A glutamate on one helix of the addiction module toxin RelE, from Actinomycetota, is held by two positive side chains of the starting antibody at once. Around it lie a pair of aspartates, a hydrophobic patch, and a threonine and lysine at the start of the helix.

The target sequence: MAWDVVFYRAVEGTIPAADFLDSCPTKVEAEMLATLEAVAEAPQPKFSGGGKWEAMHGDMNGYYEVRAQGPKREQFRLFCILENADRTELDRRGLPGPAIAVITGMRKPSRTKFSAGDYKRARRLGDDYKSKVPRSIAI

The starting antibody Fv: VH: QVQLQESGPGLVKPSQTLSLTCSFSGFSFNTLSFRLGWIRQPSGKGLEWLAHIKFVGRTFYNPSLKSRLTISKDTSKNQVSLKITSVTAADTAVYFCAHHMDGDVIIVYWGQGTLVTVSS VL: DIQMTQSTSSLSASVGDRVTITCRASQSDDYTLNWYQQKPGKAVKLLIYYASTLESGVPSRFSGSGSGTDYTLTISSLQQEDFATYFCQQSEKPPTTFGQGTKLEIK

Predicted starting complex, target first:
Amino acid sequence: MAWDVVFYRAVEGTIPAADFLDSCPTKVEAEMLATLEAVAEAPQPKFSGGGKWEAMHGDMNGYYEVRAQGPKREQFRLFCILENADRTELDRRGLPGPAIAVITGMRKPSRTKFSAGDYKRARRLGDDYKSKVPRSIAI
Amino acid sequence: QVQLQESGPGLVKPSQTLSLTCSFSGFSFNTLSFRLGWIRQPSGKGLEWLAHIKFVGRTFYNPSLKSRLTISKDTSKNQVSLKITSVTAADTAVYFCAHHMDGDVIIVYWGQGTLVTVSS
Amino acid sequence: DIQMTQSTSSLSASVGDRVTITCRASQSDDYTLNWYQQKPGKAVKLLIYYASTLESGVPSRFSGSGSGTDYTLTISSLQQEDFATYFCQQSEKPPTTFGQGTKLEIK
């Protein structure tokens, strides 16, 4: 059964991951959205090893990332949380079923690393998403 | 199997609001990569992109039309609508509903078009 | 806005001819450049996307090439059903823009 893909809506009404995708090169946006759709249709969206969808570790444990490369080998990431709970909890969260929640995205030049602060900003958005019942999502 | 059908008023008087509706079927509305929008062609002239709407209701407009445009969708009816305010003779054209893929990159499906004439 | 120029507005050719239609962008870039066919009374049809990729169901006599500012659509052996107007489109730099069209007429 396919999972839903939902986008986090921040308190001010913005959709950070959509704002990010709109700023991406068109081919990068298309690739990242295609990856999300493919993962959502797979039996287990926790897949690893493809290089386009990876579980994160360390301080980012519990997050998944969509990975893409753009012109000049610039690196693009979407950070996601998997929502998989029983029907009672999914109903409480306002979700129609198991879902990939797309929180935000980041980009960096080739051969550079995201800073601890970059990851901390992403986690603040993810924490806000998880703090809401029902979840604050764009439709 | 994909179908797009425009519906419009045919004739509109200057200064009024032009309203168009696109009804569609035959593709998954839940695809993240779809874009549904509007393109027009004045008689004997080229194509002009007007607007599109994509997933989560994000809207994009041709800046040359100075915010005269409003695009909206009704997912329960599989419809996308376009309004153009303060019309003039320059808005006389065939209006196409179009399905964009992967952002604005590819327009795979076009409706047959509906002629709108702005005349007093 | 990026201007897409098809310098030839009308082109006459015979069945069997090799036909080339050109499209030029006002600025060089790695455009996502598409080609469309329009016939009177028919829905517009996508032929080529990403400059050179043939859409499913489009005959192999159609091909596209180009980069930077200069792009071409080629019909290797013109058929009767190919008489139509052809448009290029760029979609990399908002807003998406189209060439003025090249009408291909029977000689």

All structures and changes in binding here are predictions, not measurements. Numbering runs sequentially along each chain. Antibody residues carry a VH or VL label, and unlabelled ones belong to RelE.

That glutamate is E29, and its partners are VH R35 and VH K54. The lysine also reaches D22, while VH R58 pairs with D19 and D22. VH L32, VH F55 and VH V56 cover the hydrophobic patch around F7 and L33.

For the VH L32F mutant, predicted binding strength shrinks sharply. The CDR-H1 leucine nestles among V5, L33, L36 and E37, with a backbone hydrogen bond to E37. Phenylalanine yields no reliable model of the complex. Its rigid ring may be too bulky for this spot, and the leucine stays.

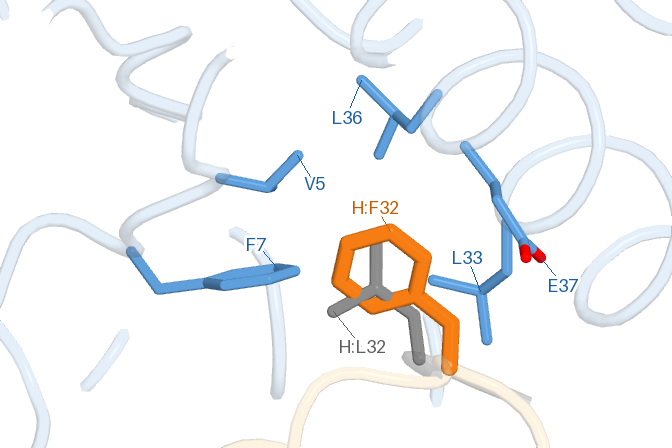
VH L32F beside V5, F7, L33, L36 and E37, with the old side chain in gray, the new one in orange and target residues in blue. Only one of the repeated predictions is pictured each time, with dashes for its possible hydrogen bonds; only those that persist from model to model count as bonds in the text.

With VH G57L, modelled binding comes out weaker than for the starting design. Either residue only grazes I139, but the CDR-H2 neighbours suffer: VH F55 loses L33 and VH V56 loses A138. Glycine probably permits a loop shape that seats them well, and it is retained.

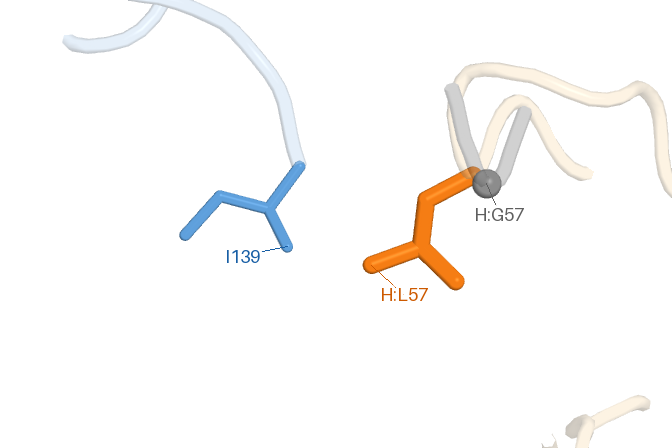
VH G57L next to the target's I139.

Due to VH D102R, the predicted interaction is reinforced. The CDR-H3 aspartate only brushes T26 and A30, and the arginine finds no lasting partner, although VL E92 gains a hydrogen bond to the T26 backbone. Removing a negative charge near an acidic site may be what helps. This becomes the best design so far.

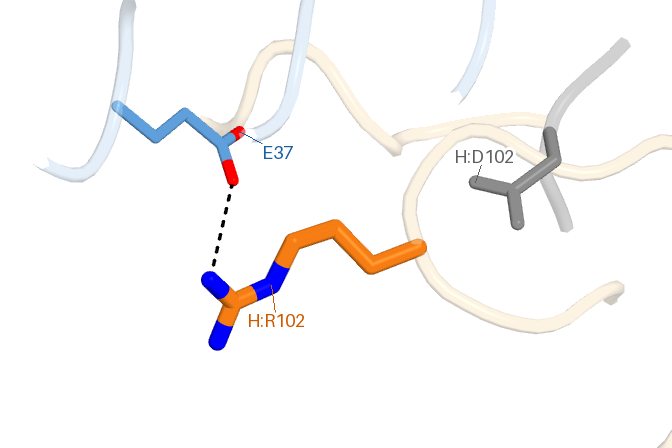
VH D102R with the target's E37, the old antibody overlaid on the new pose.

For the VH K54R mutant, computed binding falls steeply. Arginine keeps both salt bridges, to D22 and E29, yet packing frays along CDR-H2: VH F55 loses L21, VH V56 loses I139 and VH R58 loses A18. The broader charged group may nudge the loop out of place, so matching the charge seems insufficient. Lysine stays.

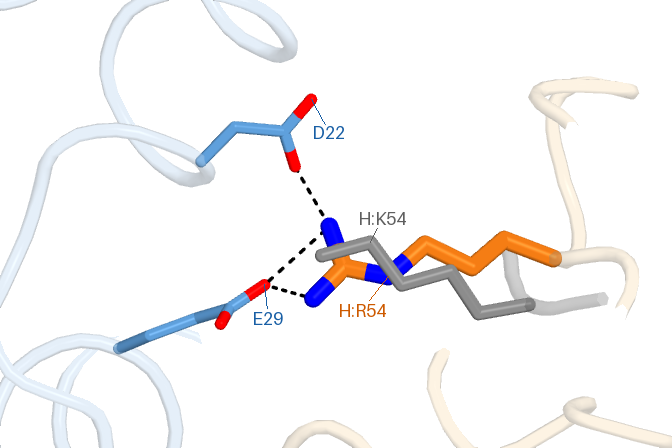
VH K54R with the target's D22 and E29.

With VH T31S/V56L/R102D and VL D29I, binding is predicted to be weaker than for the best design so far. VH L56 keeps the valine's contacts with F7 and A138 but not I139, and the other mutated positions make little or no contact before or after. Elsewhere, VH F55 leaves L21, and hydrogen bonds vanish between VH S33 and E37 and between VL E92 and the T26 backbone. The restored aspartate is a plausible culprit, but this mutant cannot separate the four mutations. The set is dropped.

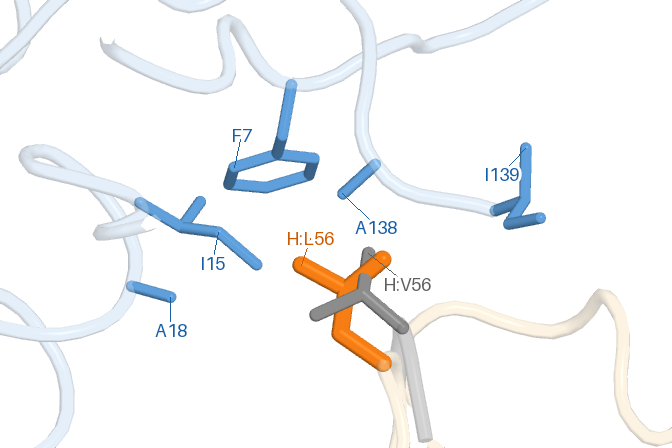
VH V56L among the target's F7, I15, A18, A138 and I139.

Due to VH T31K/S33Y/R58W/V105Q, the modelled interaction is severely undermined. No dependable pose emerges, so only the old contacts offer clues. VH R58 supplies salt bridges to D19 and D22, VH V105 rests on T26, and VH T31 and VH S33 lie by E37. Tryptophan cannot replace those salt bridges, though any of the four mutations could contribute.

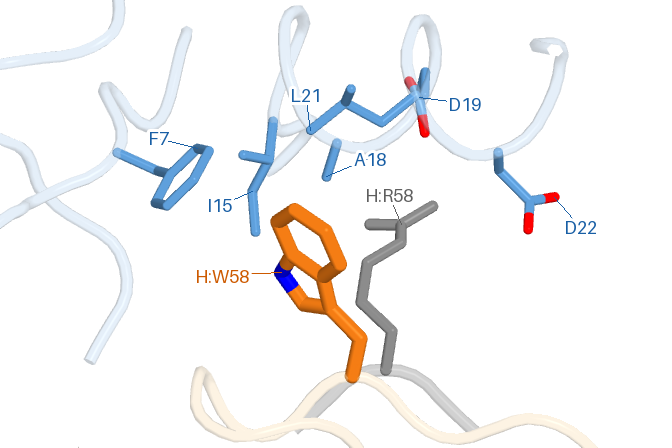
VH R58W near the target's F7, A18, D19 and D22.

For VH V56L alone, predicted binding strength grows. The longer side chain holds on to F7 and A138 and trades I139 for I15, perhaps filling the hydrophobic patch better. The contacts lost elsewhere in the earlier combination containing VH V56L disappear here too, so they are unlikely to explain that setback. Its companion mutations apparently masked a useful change. VH V56L joins VH D102R in the best design so far.

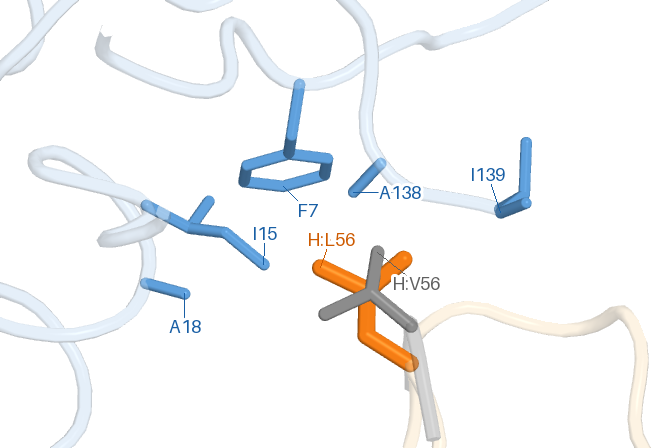
VH V56L against the target's F7, I15, A138 and I139.

With VH R102L, computed binding comes out about equal to that of the best design so far. Arginine only skims A30, and leucine has no stable contact. VL E92 regains its bond to the T26 backbone while VH F55 loses L33. The tie suggests that the earlier gain here owes more to removing aspartate than to adding a positive charge. Arginine is kept.

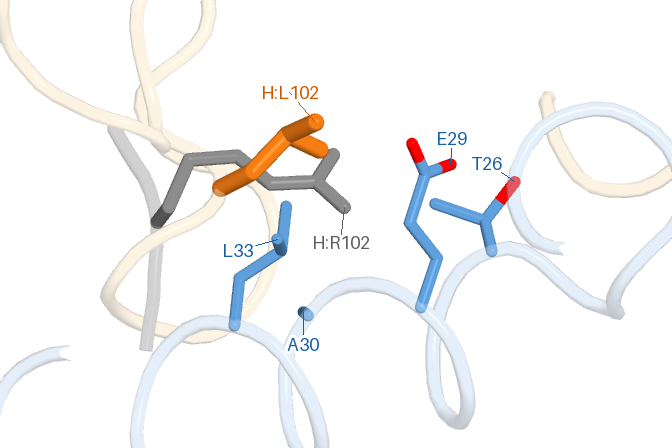
VH R102L near the target's T26, E29, A30 and L33.

Due to VH S33M/K54I/R102S and VL D30E, the predicted interaction is greatly weakened, and the complex cannot be placed with confidence. Three of the replaced residues sit at the fringe, near E37, A30 and P71. VH K54, however, bridges D22 and E29, which isoleucine cannot do. That makes it the leading suspect, although its effect is not isolated.

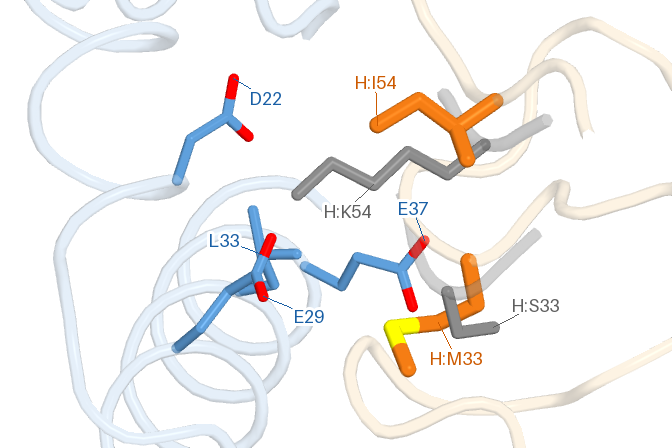
VH S33M/K54I with the target's D22, E29, L33 and E37.

For the mutant combining VH L32N/R58W/F60Y with VL S91Q, expected binding strength plunges, again with no trustworthy pose. Polar asparagine replaces the leucine on the hydrophobic patch, and tryptophan removes the charge facing D19 and D22. Either could be costly. Before mutation, VH F60 leans on D22 and VL S91 has no regular partner, and their share of the loss is unknown.

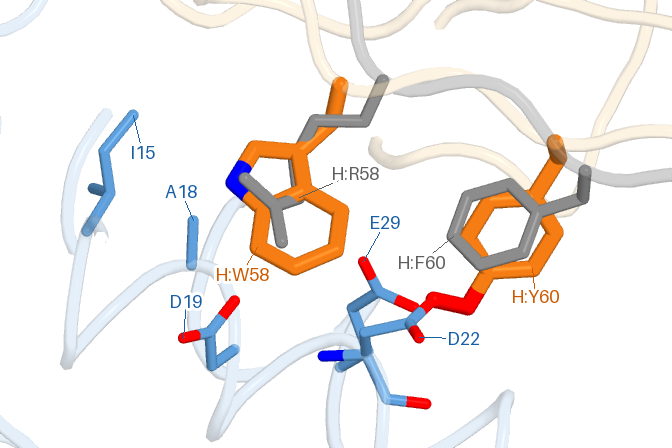
VH R58W/F60Y beside the target's A18, D19, D22 and E29.

With VH R35G/L56V/R102M and VL Y50S, modelled binding comes out far weaker than for the best design so far. Glycine gives up the salt bridge to E29, valine no longer reaches I15, and serine loses the tyrosine's packing against K27. VH M102 does settle against A30, but that seems small compensation for trimming three contacting side chains. None of these mutations carries forward.

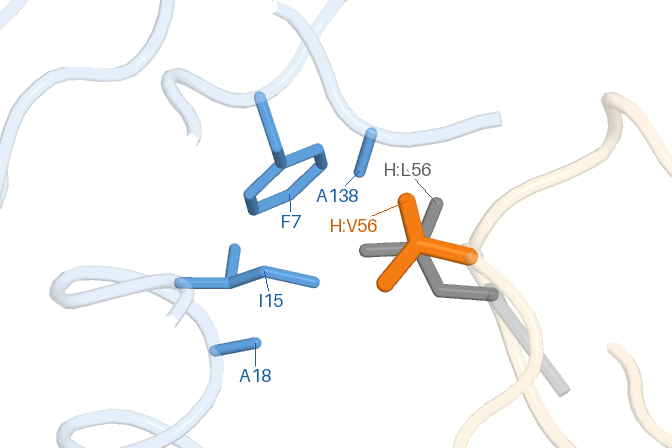
VH L56V among the target's F7, I15, A18 and A138.

Due to VH S33G/D104G and VL Y31D/S91M, the predicted interaction is strengthened. In CDR-L3, VL M91 makes a backbone hydrogen bond to T26 that the serine lacks, and VL E92 adds backbone bonds to the same threonine. VL D29 also comes to rest on P71. VH G33 still only grazes E37, VH G104 brushes T26 where the aspartate brushed K27, and VL D31, like the tyrosine, has no steady partner.

Because the new bonds involve backbone atoms, the gain may reflect loops settling more closely around T26. No single mutation can take the credit, and all four enter the best design so far.

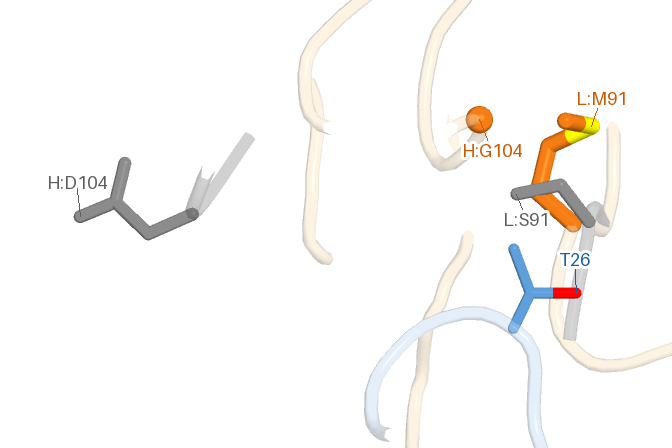
VH D104G and VL S91M around the target's T26, the old antibody overlaid on the new pose.

For the VL T32V mutant, predicted binding strength holds about level. Swapping a hydroxyl for a methyl turns this CDR-L1 residue's glancing touch on K27 into real packing. The added contact brings no clear benefit, so threonine stays.

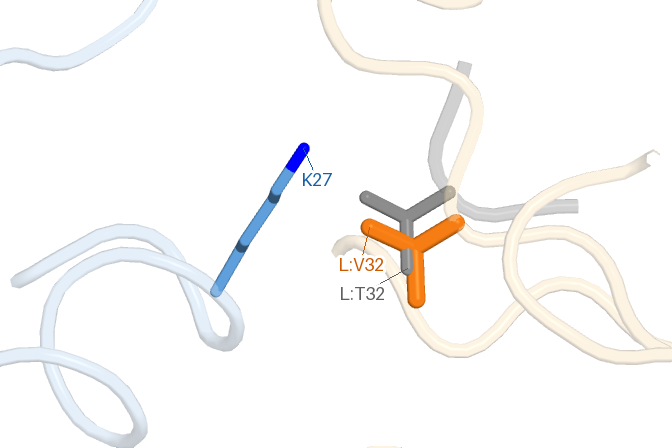
VL T32V next to the target's K27.

With VH L56V, computed binding comes out weaker than for the best design so far. Valine keeps I15 and A138 but loses F7. Farther away, VL D29 leaves P71 and VL E92 loses its backbone-to-backbone bond with T26, while VH L32 picks up L36 and VL T32 picks up K27. Leucine's extra reach again appears to suit this patch, and it is kept.

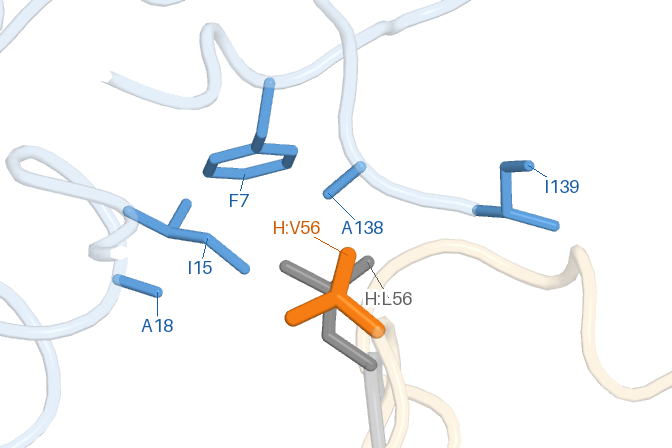
VH L56V facing the target's F7, I15, A18, A138 and I139.

The best design overall carries VH S33G/V56L/D102R/D104G and VL Y31D/S91M. It is predicted to bind far better than the starting antibody, with a confidently modelled interface.

Its sequence: VH: QVQLQESGPGLVKPSQTLSLTCSFSGFSFNTLGFRLGWIRQPSGKGLEWLAHIKFLGRTFYNPSLKSRLTISKDTSKNQVSLKITSVTAADTAVYFCAHHMRGGVIIVYWGQGTLVTVSS VL: DIQMTQSTSSLSASVGDRVTITCRASQSDDDTLNWYQQKPGKAVKLLIYYASTLESGVPSRFSGSGSGTDYTLTISSLQQEDFATYFCQQMEKPPTTFGQGTKLEIK

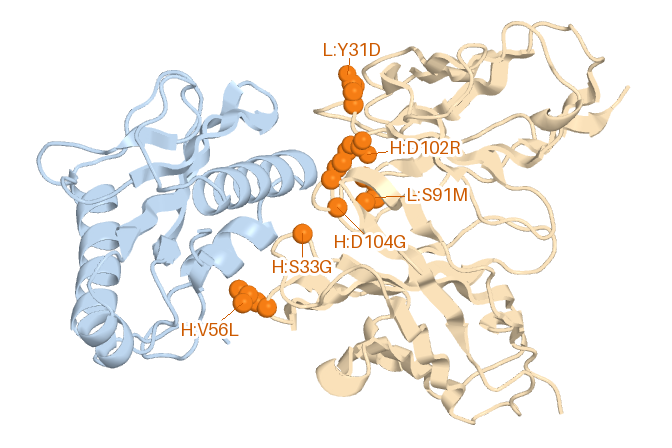
The whole final complex, with RelE in pale blue, the antibody in pale orange and side chains that differ from the start as orange spheres.

Against this face of RelE, the predictions favor positive side chains over D19, D22 and E29: arginine at VH 35 and VH 58, and specifically lysine at VH 54. The case for the arginines rests on their salt bridges and on combined mutants. On the hydrophobic patch, the predictions favor leucine at VH 32 and VH 56, alongside VH F55 and with glycine at VH 57. At the start of the helix, the favored design offers CDR-L3 backbone hydrogen bonds to T26 and keeps VL Y50 against K27.

The changes to avoid are phenylalanine at VH 32, a bulky residue at VH 57, aspartate at VH 102, where arginine and leucine serve about equally, and combinations that strip positive charge from the acidic cluster.